User: The target is the chaperone modulator CbpM from Alphaproteobacteria: MMRADEIVKAITALRRSDLDTWLSEKLIFAQEWEGEPIFSAMECARIRLICMLRYELEIDPETLPVVLSLVDQLYQTRQRLLSLAAAVAAQDESVQAAVFASLGRECGSACKKDPVSGVIGV

The starting design is a 76-residue minibinder: SESFIEKAKSIKNQEELFEFIPELLKFAKEEFEKAGKSKEEGREFLLEEIESFSEDETLEEALKEFKERLKEFLAS

Computed backbone of the complex, before any changes:
């Protein structure tokens, strides 16, 4: 965990006013310790990414939230896929087969529910 | 750039992702400079790549496509 004054000292290009702006715009989040903002290791890494985007790549302030949202989505999508795979692996074999068939076809499930056949009651 | 794909496969949490992305961007910036690309051209390429990441791709798939498009951009 790092205080705001510590991370500003650790990152040469970072100005405290920019850090405060990103906090107010909710691009980064701080916890509070003894009345002062503190940042987790994850948030410090996010602040370093923002510094790269703004100071090295000179990406405009209005573009910054879009970029951060896309980076967050990349991680979230990967985590959702891993969670889905774990949930499917915990199911019985017939559920696993139905999920994988649906994913592979990407077309609706009508043919699996044919009744009359009711091949799937499962 | 091959090592970046292998690093991406080993990312276990969000902190590692946020540490990884700046390294990738720094590598791309250095390659733009070597190829004589302007800062504006490099930013436009990166913004287009970041926008394409939202098209239902995993990080590994996105990096493979990024690598191919970066090679084409640097050669153009």
């Amino acid at each position: 965990m790092m205080r705001a004054d510590e991370i500003v000292k650790a990152i040469t290009a970072l100005r405290r006013s920019d850090l405060d702006t990103w906090l107010s715009e909710k691009l980064i989040f701080a916890q509070e310790w003894e009345g002062e903002p503190i940042f987790s290791a994850m948030e410090c890494a996010r602040i370093r990414l923002i510094c790269m985007l703004r100071y090295e790549l000179e990406i405009d302030p209005e573009t910054l939230p879009v970029v951060l949202s896309l980076v967050d989505q990349l991680y979230q999508t990967r985590q959702r896929l891993l969670s889905l795979a774990a949930a499917v692996a915990a199911q019985d074999e017939s559920v696993q087969a139905a999920v994988f068939a649906s994913l592979g076809r990407e077309c609706g499930s009508a043919c699996k529910k044919d009744p009359v056949s009711g091949v799937i009651g499962v | 750039s091959e090592s970046f794909i292998e690093k991406a496969k080993s990312i276990k949490n969000q902190e590692e992702l946020f540490e990884f992305i700046p390294e990738l961007l720094k590598f791309a910036k250095e390659e733009f400079e070597k190829a004589g690309k302007s800062k504006e051209e490099g930013r436009e390429f990166l913004l287009e790549e970041i926008e394409s990441f939202s098209e239902d791709e995993t990080l590994e798939e996105a990096l493979k496509e990024f690598k191919e498009r970066l090679k084409e951009f640097l050669a153009s």

Where do they meet?

Model: Binder helices 2 and 3 cover a mostly helical, nonpolar target surface including Met42, Leu49, Leu57 and Val71, bordered by charged Glu56, Glu58 and Arg78. Every structure and binding outcome here is computed rather than measured.

User: Taking the start as the working design, is the L47A+S54Q mutant predicted to be a stronger binder?

Model: Binder Leu47, in helix 3, touches target Ile59 and Thr63; loop residue Ser54 has no steady partner. No, it is predicted to be weaker. No reliable pose emerges. Alanine may be too short to replace leucine, though either replacement could be responsible.

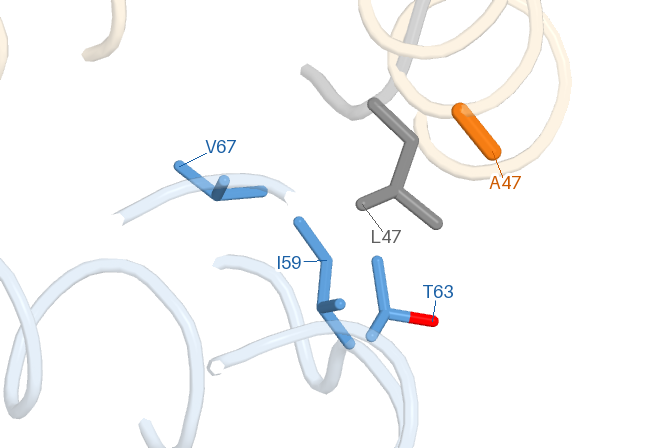
L47A, with the old side chain gray, the new one orange, and target Ile59, Thr63 and Val67 blue. Dashes in these pictures mark polar contacts in a single prediction; the discussion ignores those that don't recur across predictions.

User: Is Q14S+F18E predicted to bind more poorly, as my colleague thinks?

Model: In binder helix 2, Gln14 touches target Met42 and Tyr75, while Phe18 meets target Met42, Ala45, Arg46, Leu49 and Val71. Yes, the prediction supports your colleague. The pose is uncertain, but burying a charge in that largely nonpolar patch is plausibly costly.

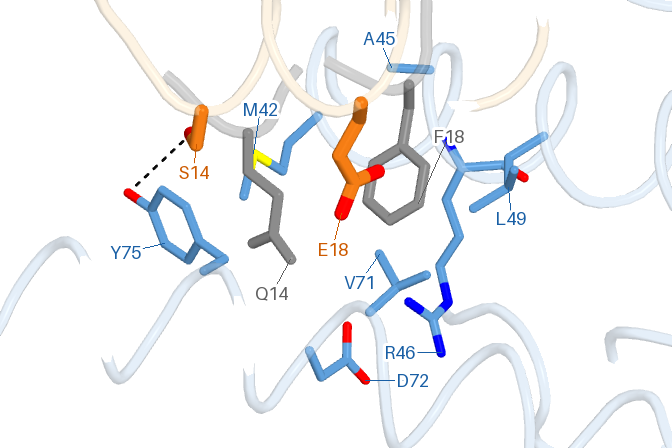
Q14S+F18E beside target Met42, Ala45, Leu49 and Tyr75.

User: Is K9A+L17V an upgrade?

Model: Binder Lys9, in helix 1, grazes target Arg78; Leu17, in helix 2, rests against target Val71 and Tyr75. No, it's a predicted downgrade, without a dependable pose. Valine's shorter reach may contribute.

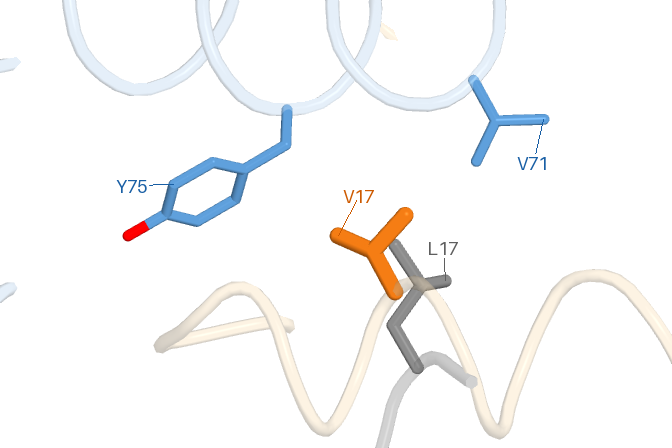
L17V beside target Val71 and Tyr75.

User: Could Q14V+F53L cost the binder some of its predicted grip?

Model: Binder Gln14 touches target Met42 and Tyr75, with a backbone hydrogen bond to the latter; loop residue Phe53 covers target Leu74. Yes, the modelled grip loosens. The mutant has no clear placement, so lost packing from smaller side chains is only a guess.

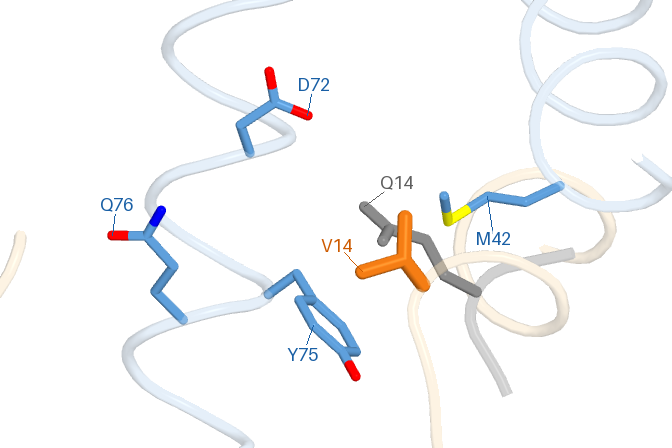
Q14V beside target Met42 and Tyr75.

User: How does L17Y compare in predicted affinity?

Model: Binder Leu17 lies against target Val71 and Tyr75. This mutant far outperforms the start in prediction and becomes the working design. Tyr17 keeps both contacts and hydrogen-bonds to target Val71's backbone, while binder Ala8 gains a backbone hydrogen bond to target Arg78. Tyrosine probably suits this spot by combining a well-fitting ring with a polar anchor.

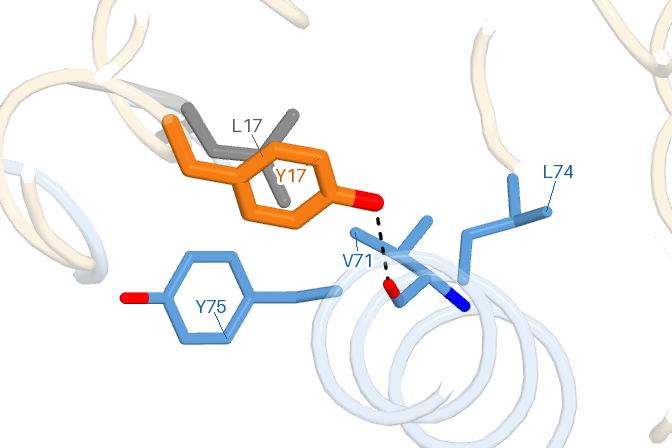
L17Y beside target Val71, Leu74 and Tyr75.

User: Is L47K expected to make a stronger binder?

Model: Binder Leu47 now touches target Ile59. No, predicted binding is weaker. Lys47 finds no lasting partner, suggesting that this position prefers a sizeable nonpolar side chain.

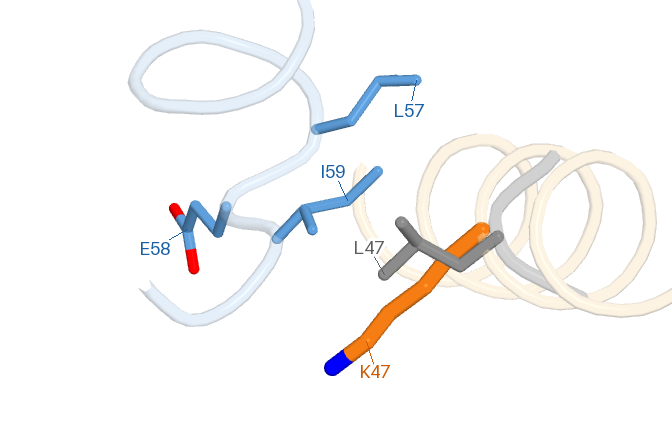
L47K near target Leu57, Glu58 and Ile59, with the old binder laid onto the new pose.

User: My colleague expects poorer predicted binding from T58Q. Is that so?

Model: Binder Thr58, in a loop, touches target Leu81. Yes, predicted binding is far poorer. No trustworthy pose results, and that contact alone hardly explains so large a drop.

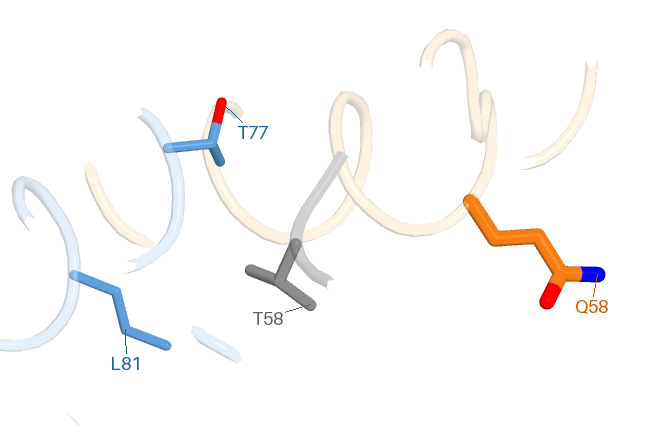
T58Q near target Thr77 and Leu81, with the mutant laid onto the earlier pose.

User: Is F53Y+E55L an upgrade?

Model: In the binder's loop, Phe53 touches target Leu74; Glu55 touches target Gln73 and makes backbone hydrogen bonds with target Thr77 and Arg80. No, it's a predicted sideways move, and is not kept. Of these contacts only the Arg80 bond disappears, which may explain the similar result.

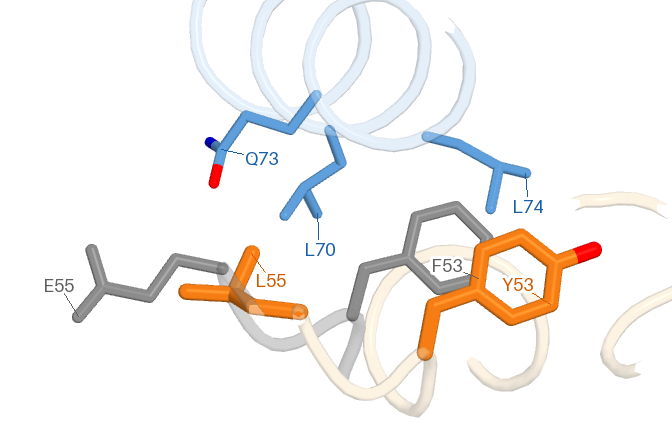
F53Y+E55L beside target Leu70, Gln73 and Leu74.

User: Could I50V+E57M loosen the modelled grip?

Model: Binder Ile50, in helix 3, meets target Val67 and Leu70; loop residue Glu57 only brushes target Leu74 and Thr77. No, the computed grip tightens, and both replacements join the working design. Val50 keeps its partners, Met57 settles against target Leu74, and binder Phe53 reaches target Leu70. Methionine plausibly suits this oily surface better than glutamate, but neither replacement is tested alone.

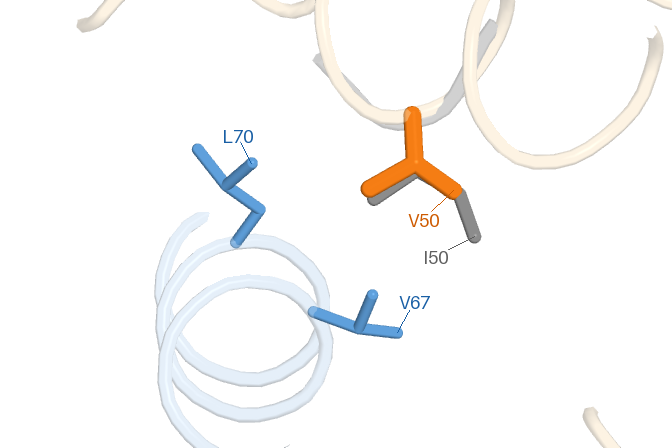
I50V beside target Val67 and Leu70.

User: Is the K64A mutant computed to be stronger?

Model: Binder Lys64, in helix 4, has no stable target contact. No, predicted binding is equivalent. Alanine has none either, presumably explaining the indifference, and Lys64 stays.

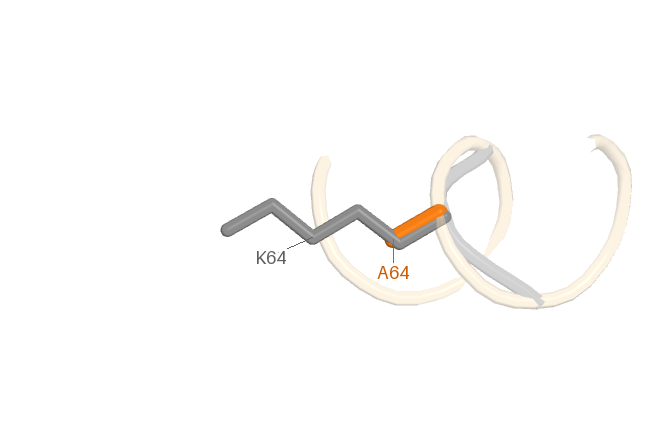
K64A, with no target residue close enough to draw.

User: Is Y17W+R43L predicted to bind more poorly, as my colleague suspects?

Model: Binder Tyr17 holds target Val71 and Tyr75; Arg43, in helix 3, touches target Ile59 and hydrogen-bonds to target Leu57's backbone. Yes, far more poorly in prediction. Trp17 keeps tyrosine's contacts and adds target Leu74 and Arg78, but Leu43 loses the hydrogen bond, and binder Lys29, Leu46 and Leu47 lose interactions with target Glu56, Leu57 and Ile59. Those losses may outweigh the added packing.

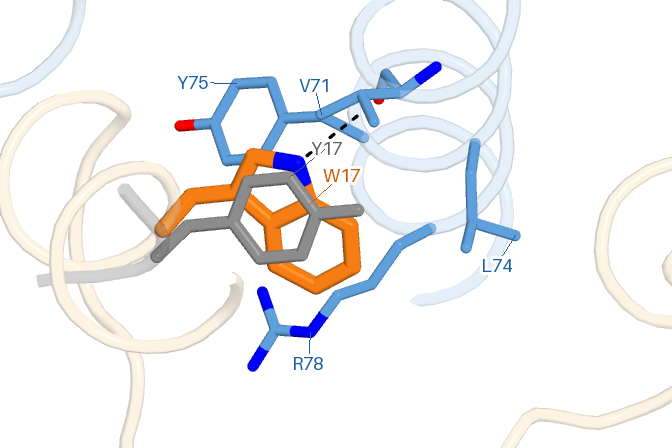
Y17W beside target Val71, Leu74, Tyr75 and Arg78.

User: Is P22F+E55G an upgrade?

Model: Binder Pro22, in helix 2, touches target Leu49; Glu55 has a backbone hydrogen bond with target Thr77. Yes, it's a predicted upgrade, and both enter the working design. Phe22 spans target Arg48, Leu49 and Met52, while Gly55 only skims the target. The ring may fill spare space, and removing proline may steady the helix, though glycine could also contribute.

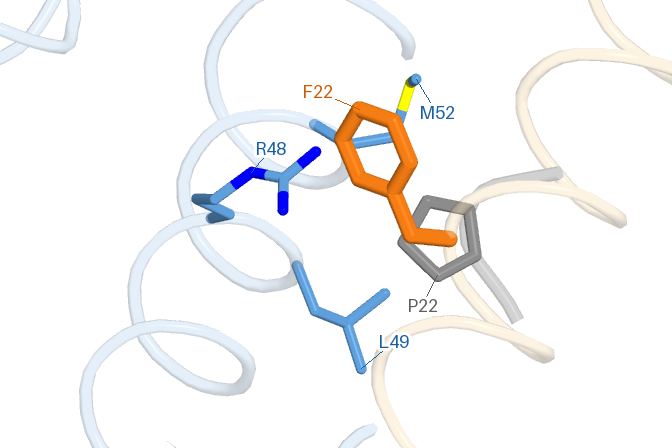
P22F beside target Arg48, Leu49 and Met52.

User: Could Y17K+L25I cost some of the computed grip?

Model: Binder Tyr17 engages target Val71 and Tyr75; Leu25, also in helix 2, touches target Leu53 and Leu57. Yes, the modelled grip loosens greatly. Lys17 hydrogen-bonds to the backbone of target Val71 and Asp72, and Ile25 trades target Leu53 for Met52. Binder Ala8 and Ile11 lose interactions with target Arg78, so tyrosine's shape may matter beyond its hydrogen bond.

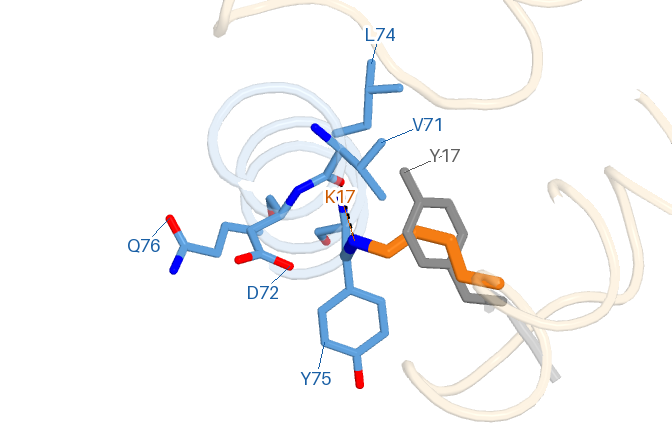
Y17K beside target Val71, Asp72 and Tyr75.

User: How does E15T+L46N compare?

Model: Binder Glu15, in helix 2, touches target Ala41 and Met42; Leu46, in helix 3, touches target Leu57. Predicted affinity falls far short of the working design's. Thr15 keeps its partners, but Asn46 disengages, the pose shifts, and binder Lys39 and Arg43 lose their salt bridges to target Glu58. Polar asparagine at a nonpolar contact is the likelier cause.

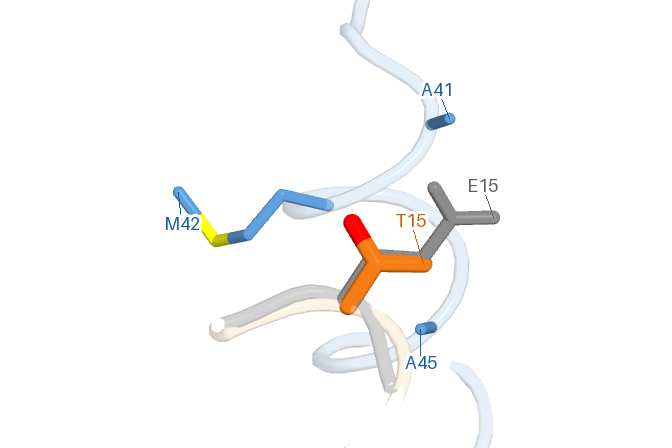
E15T beside target Ala41, Met42 and Ala45.

User: Is F22Y+L25M predicted to be a stronger binder?

Model: Binder Phe22 covers target Arg48, Leu49 and Met52; Leu25 meets target Leu53 and Leu57. No, it is computed to be equivalent, and is not kept. Both new residues retain those partners, probably because their chemistry is similar.

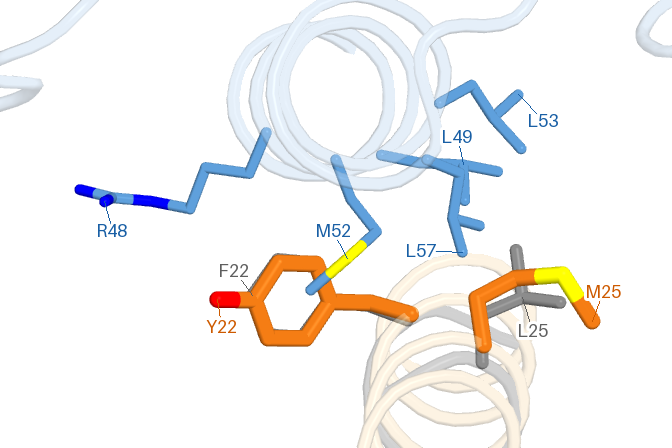
F22Y+L25M beside target Arg48, Leu49, Met52, Leu53 and Leu57.

User: My colleague thinks E15K+I21V is predicted to bind more poorly. Is that true?

Model: In binder helix 2, Glu15 touches target Ala41 and Met42, and Ile21 touches target Leu49 and Val71. No, predicted binding is comparable, and the working design stands. Those contacts persist, suggesting tolerance for both the charge reversal and the shorter side chain.

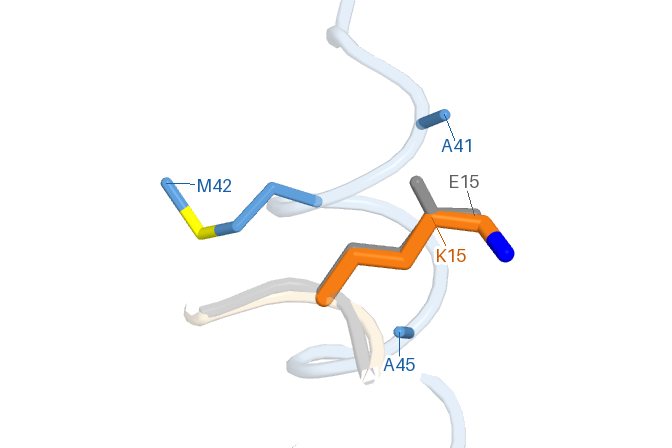
E15K beside target Ala41, Met42 and Ala45.

User: Is K39F an upgrade?

Model: Binder Lys39, in helix 3, forms a salt bridge with target Glu58. No, it's a predicted downgrade. Phe39 leans on target Leu57 and Glu58, but that packing apparently cannot replace the charge pair.

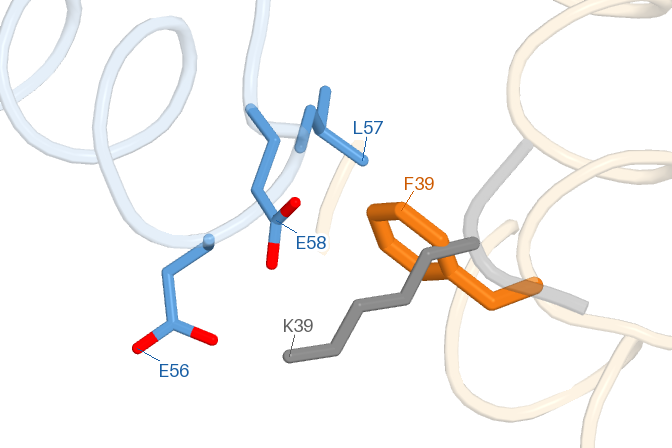
K39F beside target Glu56, Leu57 and Glu58.

User: Could F22Y alone cost any of the predicted grip?

Model: Binder Phe22 sits against target Arg48, Leu49 and Met52. No, the expected grip stays as before. Tyrosine makes the same contacts, so its hydroxyl seems to add nothing, and Phe22 stays.

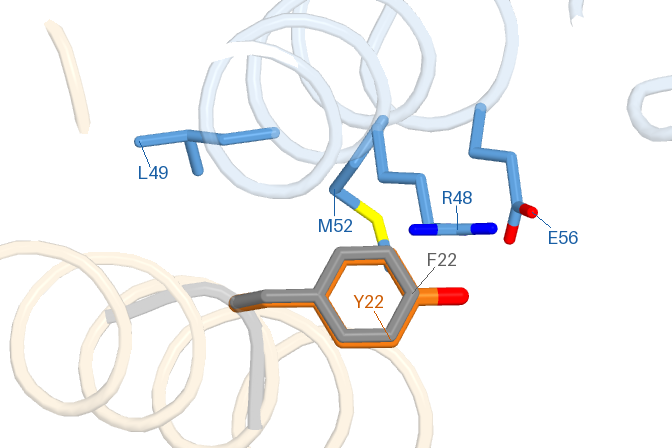
F22Y beside target Arg48, Leu49, Met52 and Glu56.

User: Which design is best overall?

Model: The one carrying L17Y+P22F+I50V+E55G+E57M, predicted to bind far better than the start: SESFIEKAKSIKNQEEYFEFIFELLKFAKEEFEKAGKSKEEGREFLLEEVESFSGDMTLEEALKEFKERLKEFLAS

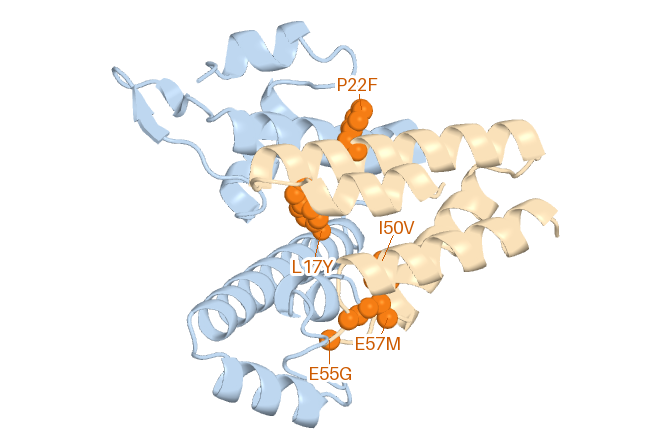
The final complex, with the target pale blue, the binder pale orange and side chains differing from the start as orange spheres.

User: What does this target want from a binder?

Model: The predictions favor nonpolar packing with polar anchors at its edges. The clearest preference is tyrosine at binder position 17, against target Val71 and Tyr75 and bonded to Val71's backbone. Single replacements also support keeping binder Leu47, Thr58 and the positive Lys39 opposite target Glu58, which binder Arg43 also pairs with.

Paired replacements suggest, less firmly, keeping binder Phe18 and Leu46, placing an aromatic ring at 22 over target Leu49 and Met52, and using nonpolar residues at 50 and 57 near target Leu70 and Leu74. Binder positions 15 and 64 appear tolerant, as do 21, 25 and 53 for conservative changes.

The predictions disfavor designs that put charged or polar residues at binder positions 18, 46 or 47, place valine, lysine or tryptophan at 17, or give up interactions along target Glu56 to Ile59 for extra packing elsewhere.